Scientist: The site on this Knr4/Smi1-like domain-containing protein from Bacillaceae mixes greasy side chains with acidic ones and exposed backbone. How does a binder cover the first without leaving polar groups short of partners?

The target is: MEKEKIIEIINEYNDSIFLTGGVSVEQIGDIENKLNVILPDSYKWFLGQYGEGILLGIEIYGAGAKETNIPSCVKFTEKSREDDNLPKEYVMIEELGELAYCMDTSIFRNNECPIVSWDPINEEVGEEKFDDFYKYLYYRLDEMLD

The starting minibinder, 87 residues long, is: SERQKFKKDSRVAVRELKVKALKFSAEVDADHSGLEDKLEQLQELYEELLEVVEAAGEFAGEHADAVEEFENTIAKVEKLIAEQKAQ

This is the structural model for those sequences.
Amino acid sequence: MEKEKIIEIINEYNDSIFLTGGVSVEQIGDIENKLNVILPDSYKWFLGQYGEGILLGIEIYGAGAKETNIPSCVKFTEKSREDDNLPKEYVMIEELGELAYCMDTSIFRNNECPIVSWDPINEEVGEEKFDDFYKYLYYRLDEMLD
Amino acid sequence: SERQKFKKDSRVAVRELKVKALKFSAEVDADHSGLEDKLEQLQELYEELLEVVEAAGEFAGEHADAVEEFENTIAKVEKLIAEQKAQ
């Protein structure tokens, strides 16, 4: 349900959306190896279909189609692991300034991971969570349309 | 808070202009016709960006990368126009 709604929003609001284009299964595997995680199916779908980009003013980390660039999800996750003590199972998908949204890849249910907020200043998990990347992304996009 | 809402609104405004610039850059890469018209439109977006960044006040500095990206895109189009005139 959320997956189909995400696709509809991307098609309808294309003028406010820029996506780099989907990446290969091999590139997704390289991301998993670099971060030492297993990624959930919903996020792999996003990487494979869209890569990364800016959607309705929201920057979603992922991977660019050009392999010469470090994937943004790798770059910012590794930076936060070094600078802010981000847990090694967290993968950063959006930076909000005082908070970030991350996938918690230590928890898998039906091939999906919950989305948690991360406070880099206090180095702790916040209060807002989503069951998977589909629910997170649809909620964030729908919030921007209201 | 009003300060946090203002910071978020500034980010959204800058990112929307960045999307337009990225789409212009991709359009230029795909089709080198009408570059002078495209440059004019891009310069108008750049002026709008500078207004948004100035209005961001104390948060203006966080948008330096977006300003640089616009300037690089403008320079790319100007170079292509110069190359077409040289031929």

Colleague: It lays its first helix across the target's strands and loops. All the structures and effects we discuss are computed predictions rather than measurements, and real binding may differ.

Scientist: In the first trial, would the binder's Gln4Leu variant bind more weakly than the start, or more strongly?

Colleague: Probably neither; predicted binding is roughly equal. Gln4 hydrogen-bonds to target Glu98, whereas leucine only grazes it. That suggests the bond contributes little here. The start remains the current lead.

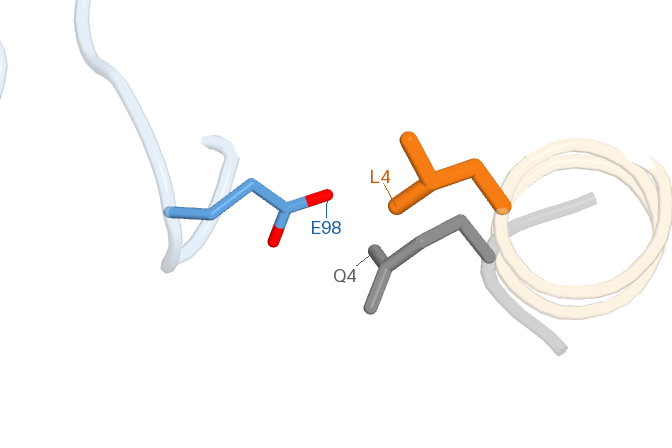
Gln4Leu beside target Glu98, with the old side chain gray, the new one orange and the target blue. Throughout, dashed lines are the polar contacts of just the one model drawn; the text follows the consensus of the predictions, so the two can differ.

Scientist: What happens when the binder carries Leu22Trp?

Colleague: Predicted binding deteriorates, so leucine stays. Leu22 rests against target Phe18, a hydrophobic pairing. The tryptophan variant cannot be placed reliably, so crowding by its larger ring is only a guess.

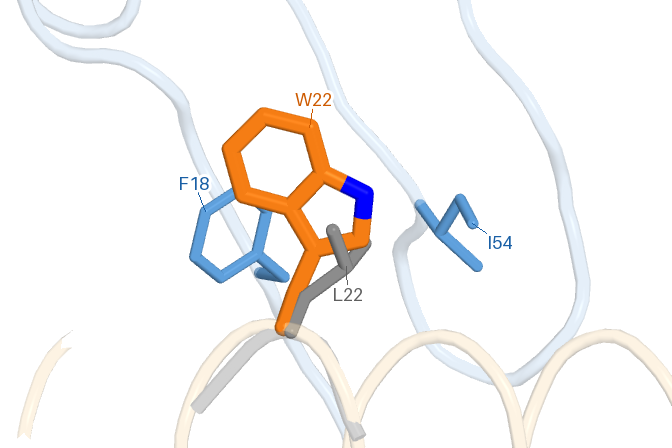
Leu22Trp laid onto the earlier pose, near target Phe18 and Ile54.

Scientist: Give me a call on Lys8Arg: keep, cut, or indifferent?

Colleague: Keep; predicted binding improves greatly, making this the current lead. Lys8 has no lasting contact, but arginine lies against target Leu96. Its longer reach and flat guanidinium group may cover that leucine better at the same charge. Binder Gln4 also gains packing against target Glu98, and binder Val12 against target Gly57.

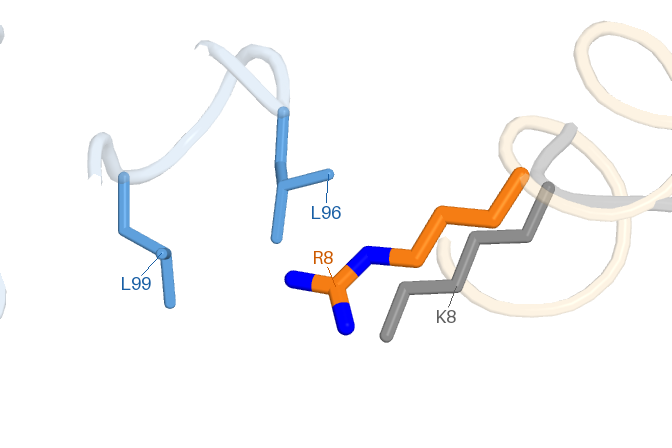
Lys8Arg with target Leu96 and Leu99.

Scientist: Does Leu22Phe make the association less stable?

Colleague: Yes, far less stable in the prediction, and it is dropped. Leucine contacts target Phe18, and pairing two aromatic rings might sound attractive, but the variant has no dependable binding arrangement. A rigid ring may fit poorly where leucine sits.

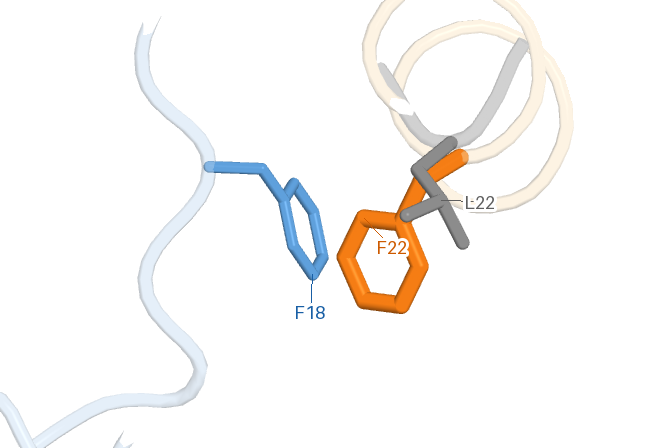
Leu22Phe laid onto the earlier pose, beside target Phe18.

Scientist: Is Lys7Arg affinity-enhancing, affinity-reducing, or neutral?

Colleague: Affinity-enhancing, as modelled, and it joins Arg8 in the current lead. Lys7 just brushes target Gly97, while arginine settles against it. Glycine leaves the backbone accessible, which may suit a flat guanidinium group. Elsewhere, binder Arg15 gains contact with target Glu59, while binder Lys23 loses a hydrogen bond to target Asn14 but still bonds to its backbone.

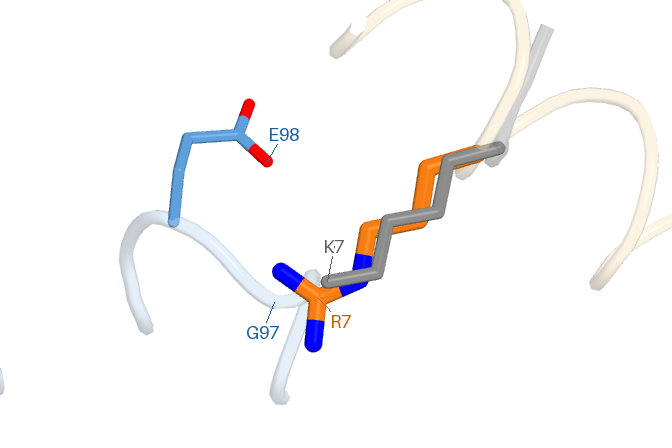
Lys7Arg with target Gly97 and Glu98.

Scientist: With Arg7 in place, is Leu22Phe an upgrade?

Colleague: No, a large predicted downgrade again. Leucine's contact with target Phe18 gives way to an uncertain placement, so Arg7 apparently cannot compensate. Leu22 stays.

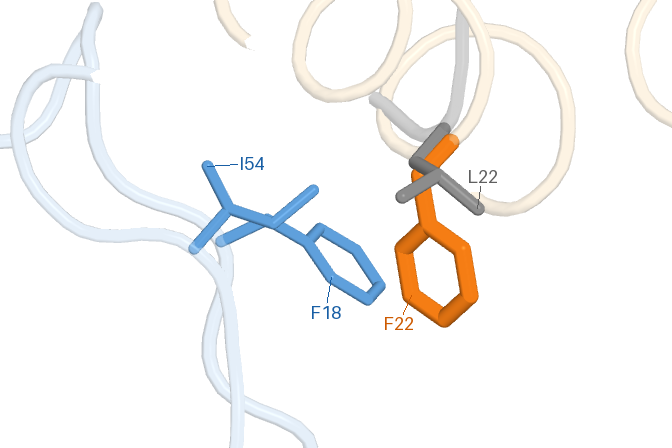
Leu22Phe laid onto the earlier pose, near target Phe18 and Ile54.

Scientist: Would Arg11His with Arg15Lys bind more weakly than the current lead, or more strongly?

Colleague: Much more weakly, by prediction, so both arginines remain. In the current lead, Arg11 forms a salt bridge with target Glu95 and hydrogen-bonds to its backbone. Binder Arg15 lies across target Ile54, Gly57 and Glu59, bonding to the Gly57 backbone. Both replacements are shorter, and histidine is mostly uncharged, so those contacts may suffer. The variant has no reliable placement, and neither replacement can be blamed alone.

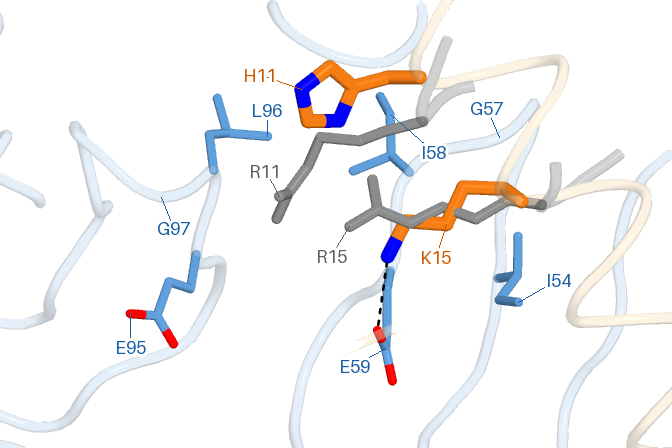
Arg11His and Arg15Lys near target Ile54, Gly57, Glu59, Glu95 and Leu96.

Scientist: What happens to binding with Val19Leu?

Colleague: It is expected to deteriorate sharply, so valine stays. Val19 nestles among target Ser16, Ile17, Phe18 and Ile54. Leucine is also hydrophobic, yet yields no trustworthy complex. I infer that this spot has little room for a longer side chain.

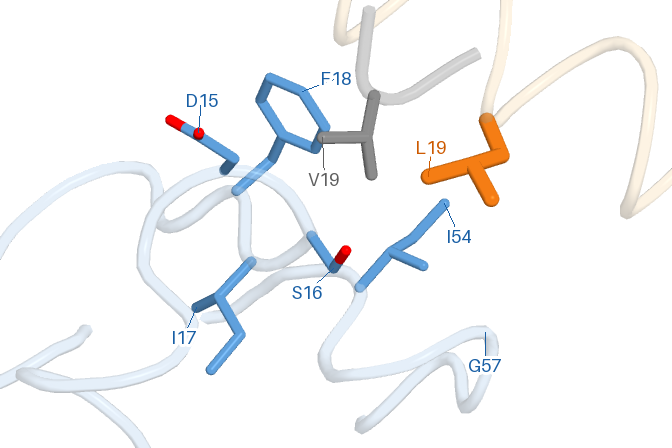
Val19Leu among target Ser16, Ile17, Phe18 and Ile54.

Scientist: Your call on Arg8Tyr: keep, cut, or indifferent?

Colleague: Cut; computed binding worsens greatly. In the current lead, Arg8 covers target Leu96 and forms a salt bridge with target Glu98. Tyrosine offers a flat surface but no positive charge, which may be the trouble, though its own contacts are uncertain.

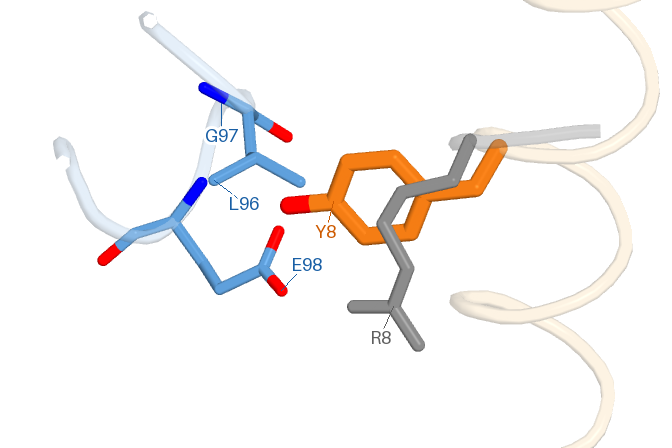
Arg8Tyr laid onto the earlier pose, near target Leu96, Gly97 and Glu98.

Scientist: Does Arg15His destabilize the association?

Colleague: Yes, the modelled association is far less stable, so this is set aside. Arginine spans target Ile54 and Glu59 while bonding to the Gly57 backbone. A short ring may be unable to present its donor at the same angle, but there is no convincing pose to check.

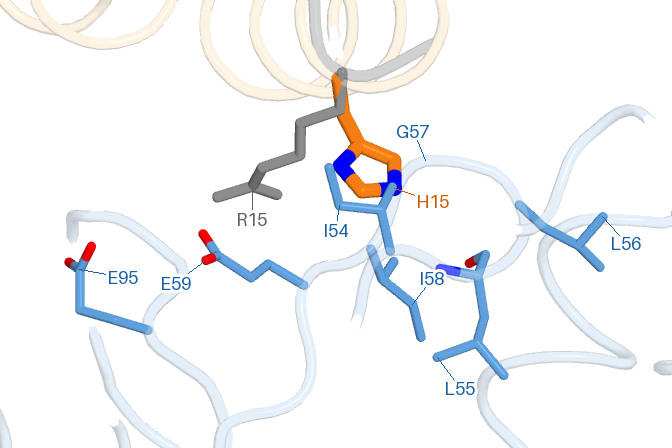
Arg15His near target Ile54, Gly57 and Glu59.

Scientist: How would you classify Arg15Phe: enhancing, reducing, or neutral?

Colleague: Strongly affinity-reducing in the prediction, and the current lead holds. Phenylalanine could in principle cover target Ile54, but its side chain cannot donate arginine's hydrogen bond to target Gly57. That may matter, although where this variant sits is unresolved.

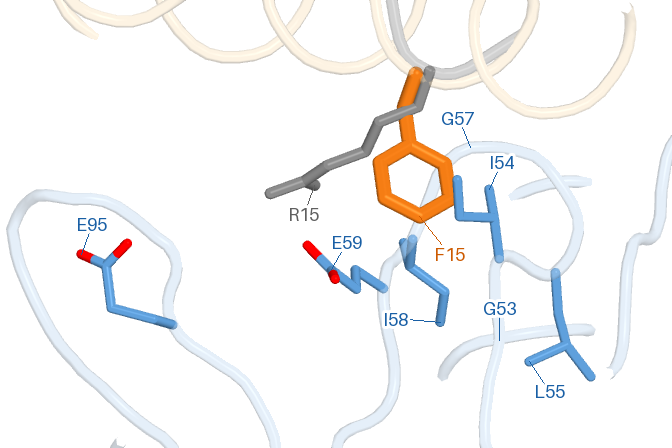
Arg15Phe near target Ile54, Gly57, Ile58 and Glu59.

Scientist: Is Leu22Val an upgrade?

Colleague: No, a steep predicted downgrade, and leucine is retained. The binder adopts a different pose, with valine against target Ile54 and Glu59 instead of Phe18. Since smaller and larger residues both fare worse, leucine's particular shape seems to count.

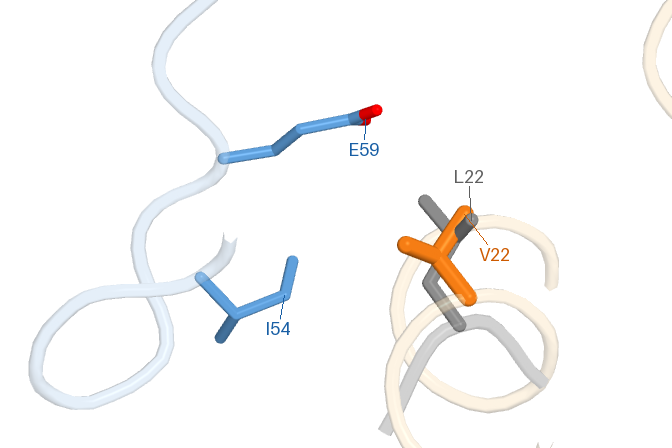
Leu22Val near target Ile54 and Glu59, with the old binder laid onto the new pose.

Scientist: Would Arg11Glu bind more weakly or more strongly?

Colleague: More weakly, the prediction says, so Arg11 stays. Its salt bridge and backbone hydrogen bond with target Glu95 disappear, and glutamate finds no lasting partner, plausibly because the two acids repel. Binder Arg7 also loses its packing against target Gly97.

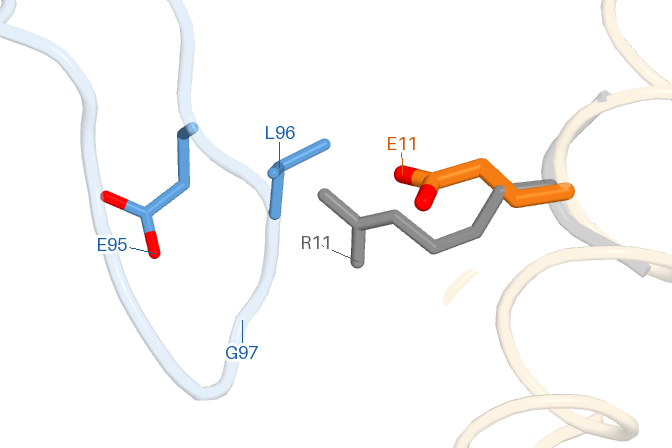
Arg11Glu with target Glu95, Leu96 and Gly97.

Scientist: What happens when the binder carries both Val19Arg and Leu22Ile?

Colleague: Predicted binding deteriorates severely, and neither is kept. Val19 and Leu22 both touch target Phe18, whereas the variant has no credible placement. A long, charged residue may disrupt that hydrophobic patch, and isoleucine branches differently from leucine, but this trial cannot separate the effects.

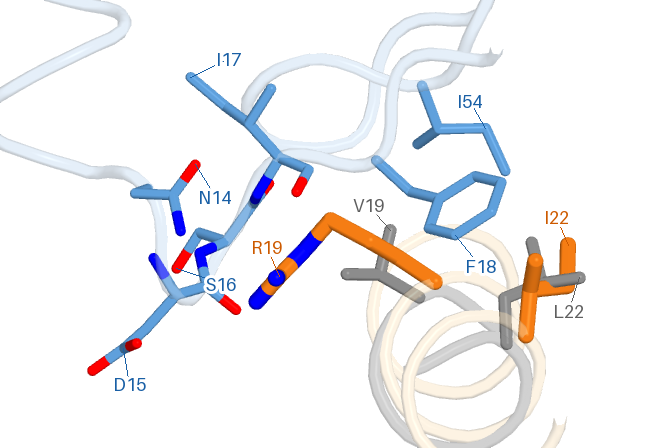
Val19Arg and Leu22Ile laid onto the earlier pose, near target Ser16, Ile17, Phe18 and Ile54.

Scientist: Keep, cut, or indifferent on Gln4Arg with Phe6His?

Colleague: Indifferent; computed binding is about flat, and the current lead is unchanged. Arginine leans on target Glu98 as glutamine does, without forming a salt bridge. Binder position 6 makes no persistent target contact with either side chain.

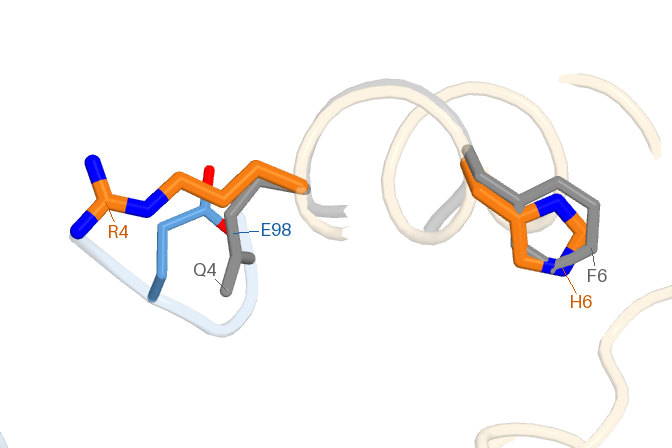
Gln4Arg and Phe6His, shown with target Glu98.

Scientist: Do Gln4Asn and Val12Ala together make the association less stable?

Colleague: Yes, much less stable as modelled, so both are dropped. The binder sits differently. Its residue 4 leaves target Glu98 to touch target Ile121 and hydrogen-bond to Asn122. Binder Val12 fits against target Gly57 and Met144, whereas alanine only skims target Leu96 and Gly97. Losing valine's bulk may unseat the helix, though neither replacement is tested alone.

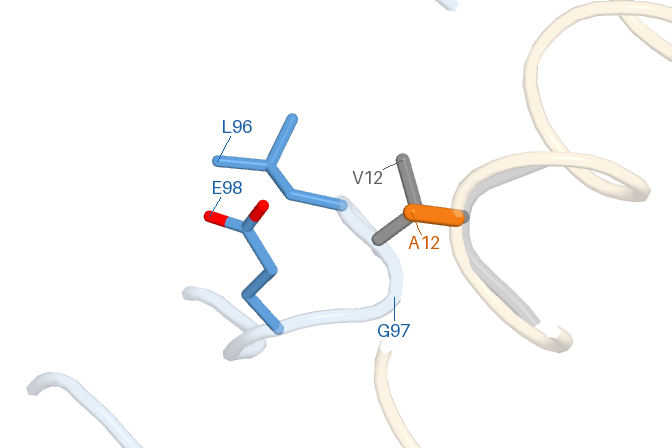
Val12Ala near target Leu96, Gly97 and Glu98, with the old binder laid onto the new pose.

Scientist: Classify Arg15Asp with Lys23His: enhancing, reducing, or neutral?

Colleague: Predicted affinity is greatly reduced, and neither carries forward. Binder Arg15 hydrogen-bonds to the backbone of target Gly57. Binder Lys23 does likewise with target Asn14 and Ile17, and rests against the target's Asp15. The new aspartate lacks a side-chain donor and could repel target Glu59, while histidine lacks lysine's reach. Without a reliable structure, either or both could be responsible.

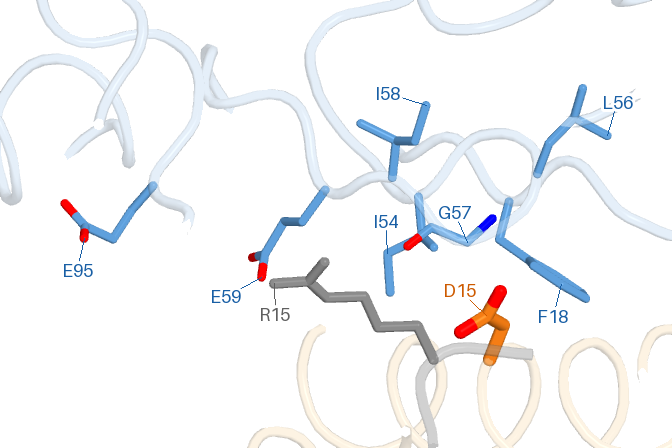
Arg15Asp near target Ile54, Gly57, Glu59 and Glu95.

Scientist: Is Arg15Asn with Lys18Arg an upgrade?

Colleague: Yes, a large predicted upgrade, and it becomes the current lead. Asn15 keeps the packing against target Ile54 and Gly57 and the hydrogen bond to the Gly57 backbone, but gives up target Glu59. Binder Arg18 touches target Ile54, as lysine does, and adds a salt bridge to that glutamate. The pair may divide the work, with a compact amide serving the backbone and arginine serving the acid, but neither earns the credit alone. Binder Arg7 also gains a salt bridge with target Glu98, and binder Arg11 trades its bridge with target Glu95 for packing against target Leu96.

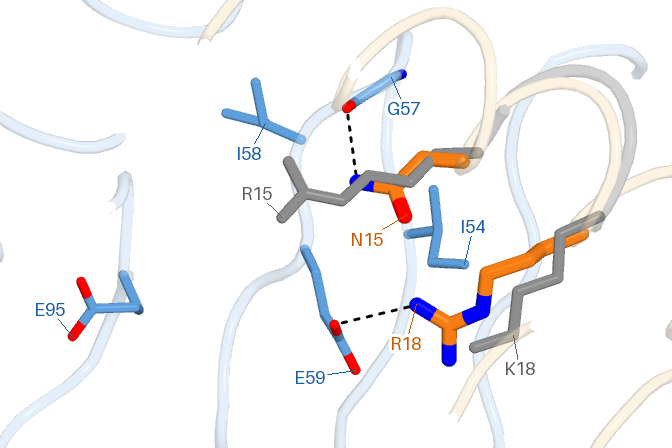
Arg15Asn and Lys18Arg with target Ile54, Gly57 and Glu59.

Scientist: Which design is best overall?

Colleague: The one carrying Lys7Arg, Lys8Arg, Arg15Asn and Lys18Arg. It is predicted to bind far better than the start, with a confidently modelled interface.

Its sequence is: SERQKFRRDSRVAVNELRVKALKFSAEVDADHSGLEDKLEQLQELYEELLEVVEAAGEFAGEHADAVEEFENTIAKVEKLIAEQKAQ

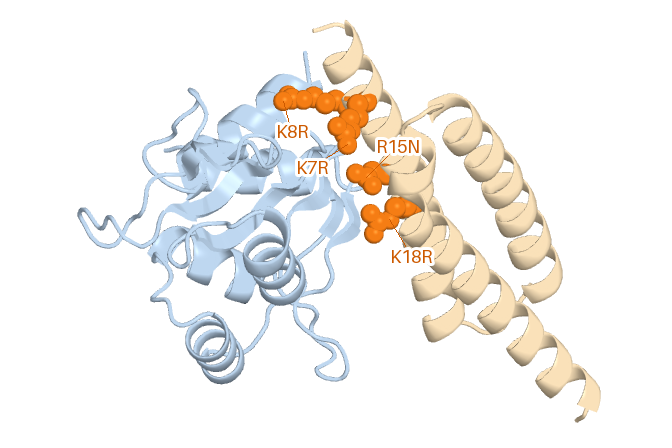
The final complex, with the target pale blue, the binder pale orange and side chains that differ from the start as orange spheres.

Scientist: So what does this target want from a binder?

Colleague: The predictions favor arginines at binder positions 7, 8 and 11, covering the target loop from Leu96 to Glu98, even though Arg8 ends up near the like charge of target Arg140. Binder Arg3 and Arg7 pair with target Glu98. Further along the helix, they favor Asn15 together with Arg18, serving the target's Gly57 backbone and Glu59.

They also favor closely fitted hydrophobic side chains, with binder Val19 and Leu22 against target Phe18. Binder Val12 and Lys23 look worth preserving, though each is changed only in a pair. Position 6 and, less clearly, position 4 appear more tolerant. On the binder, the predictions argue against rings at 15 or 22, valine at 22, longer side chains at 19, tyrosine at 8 and an acid at 11.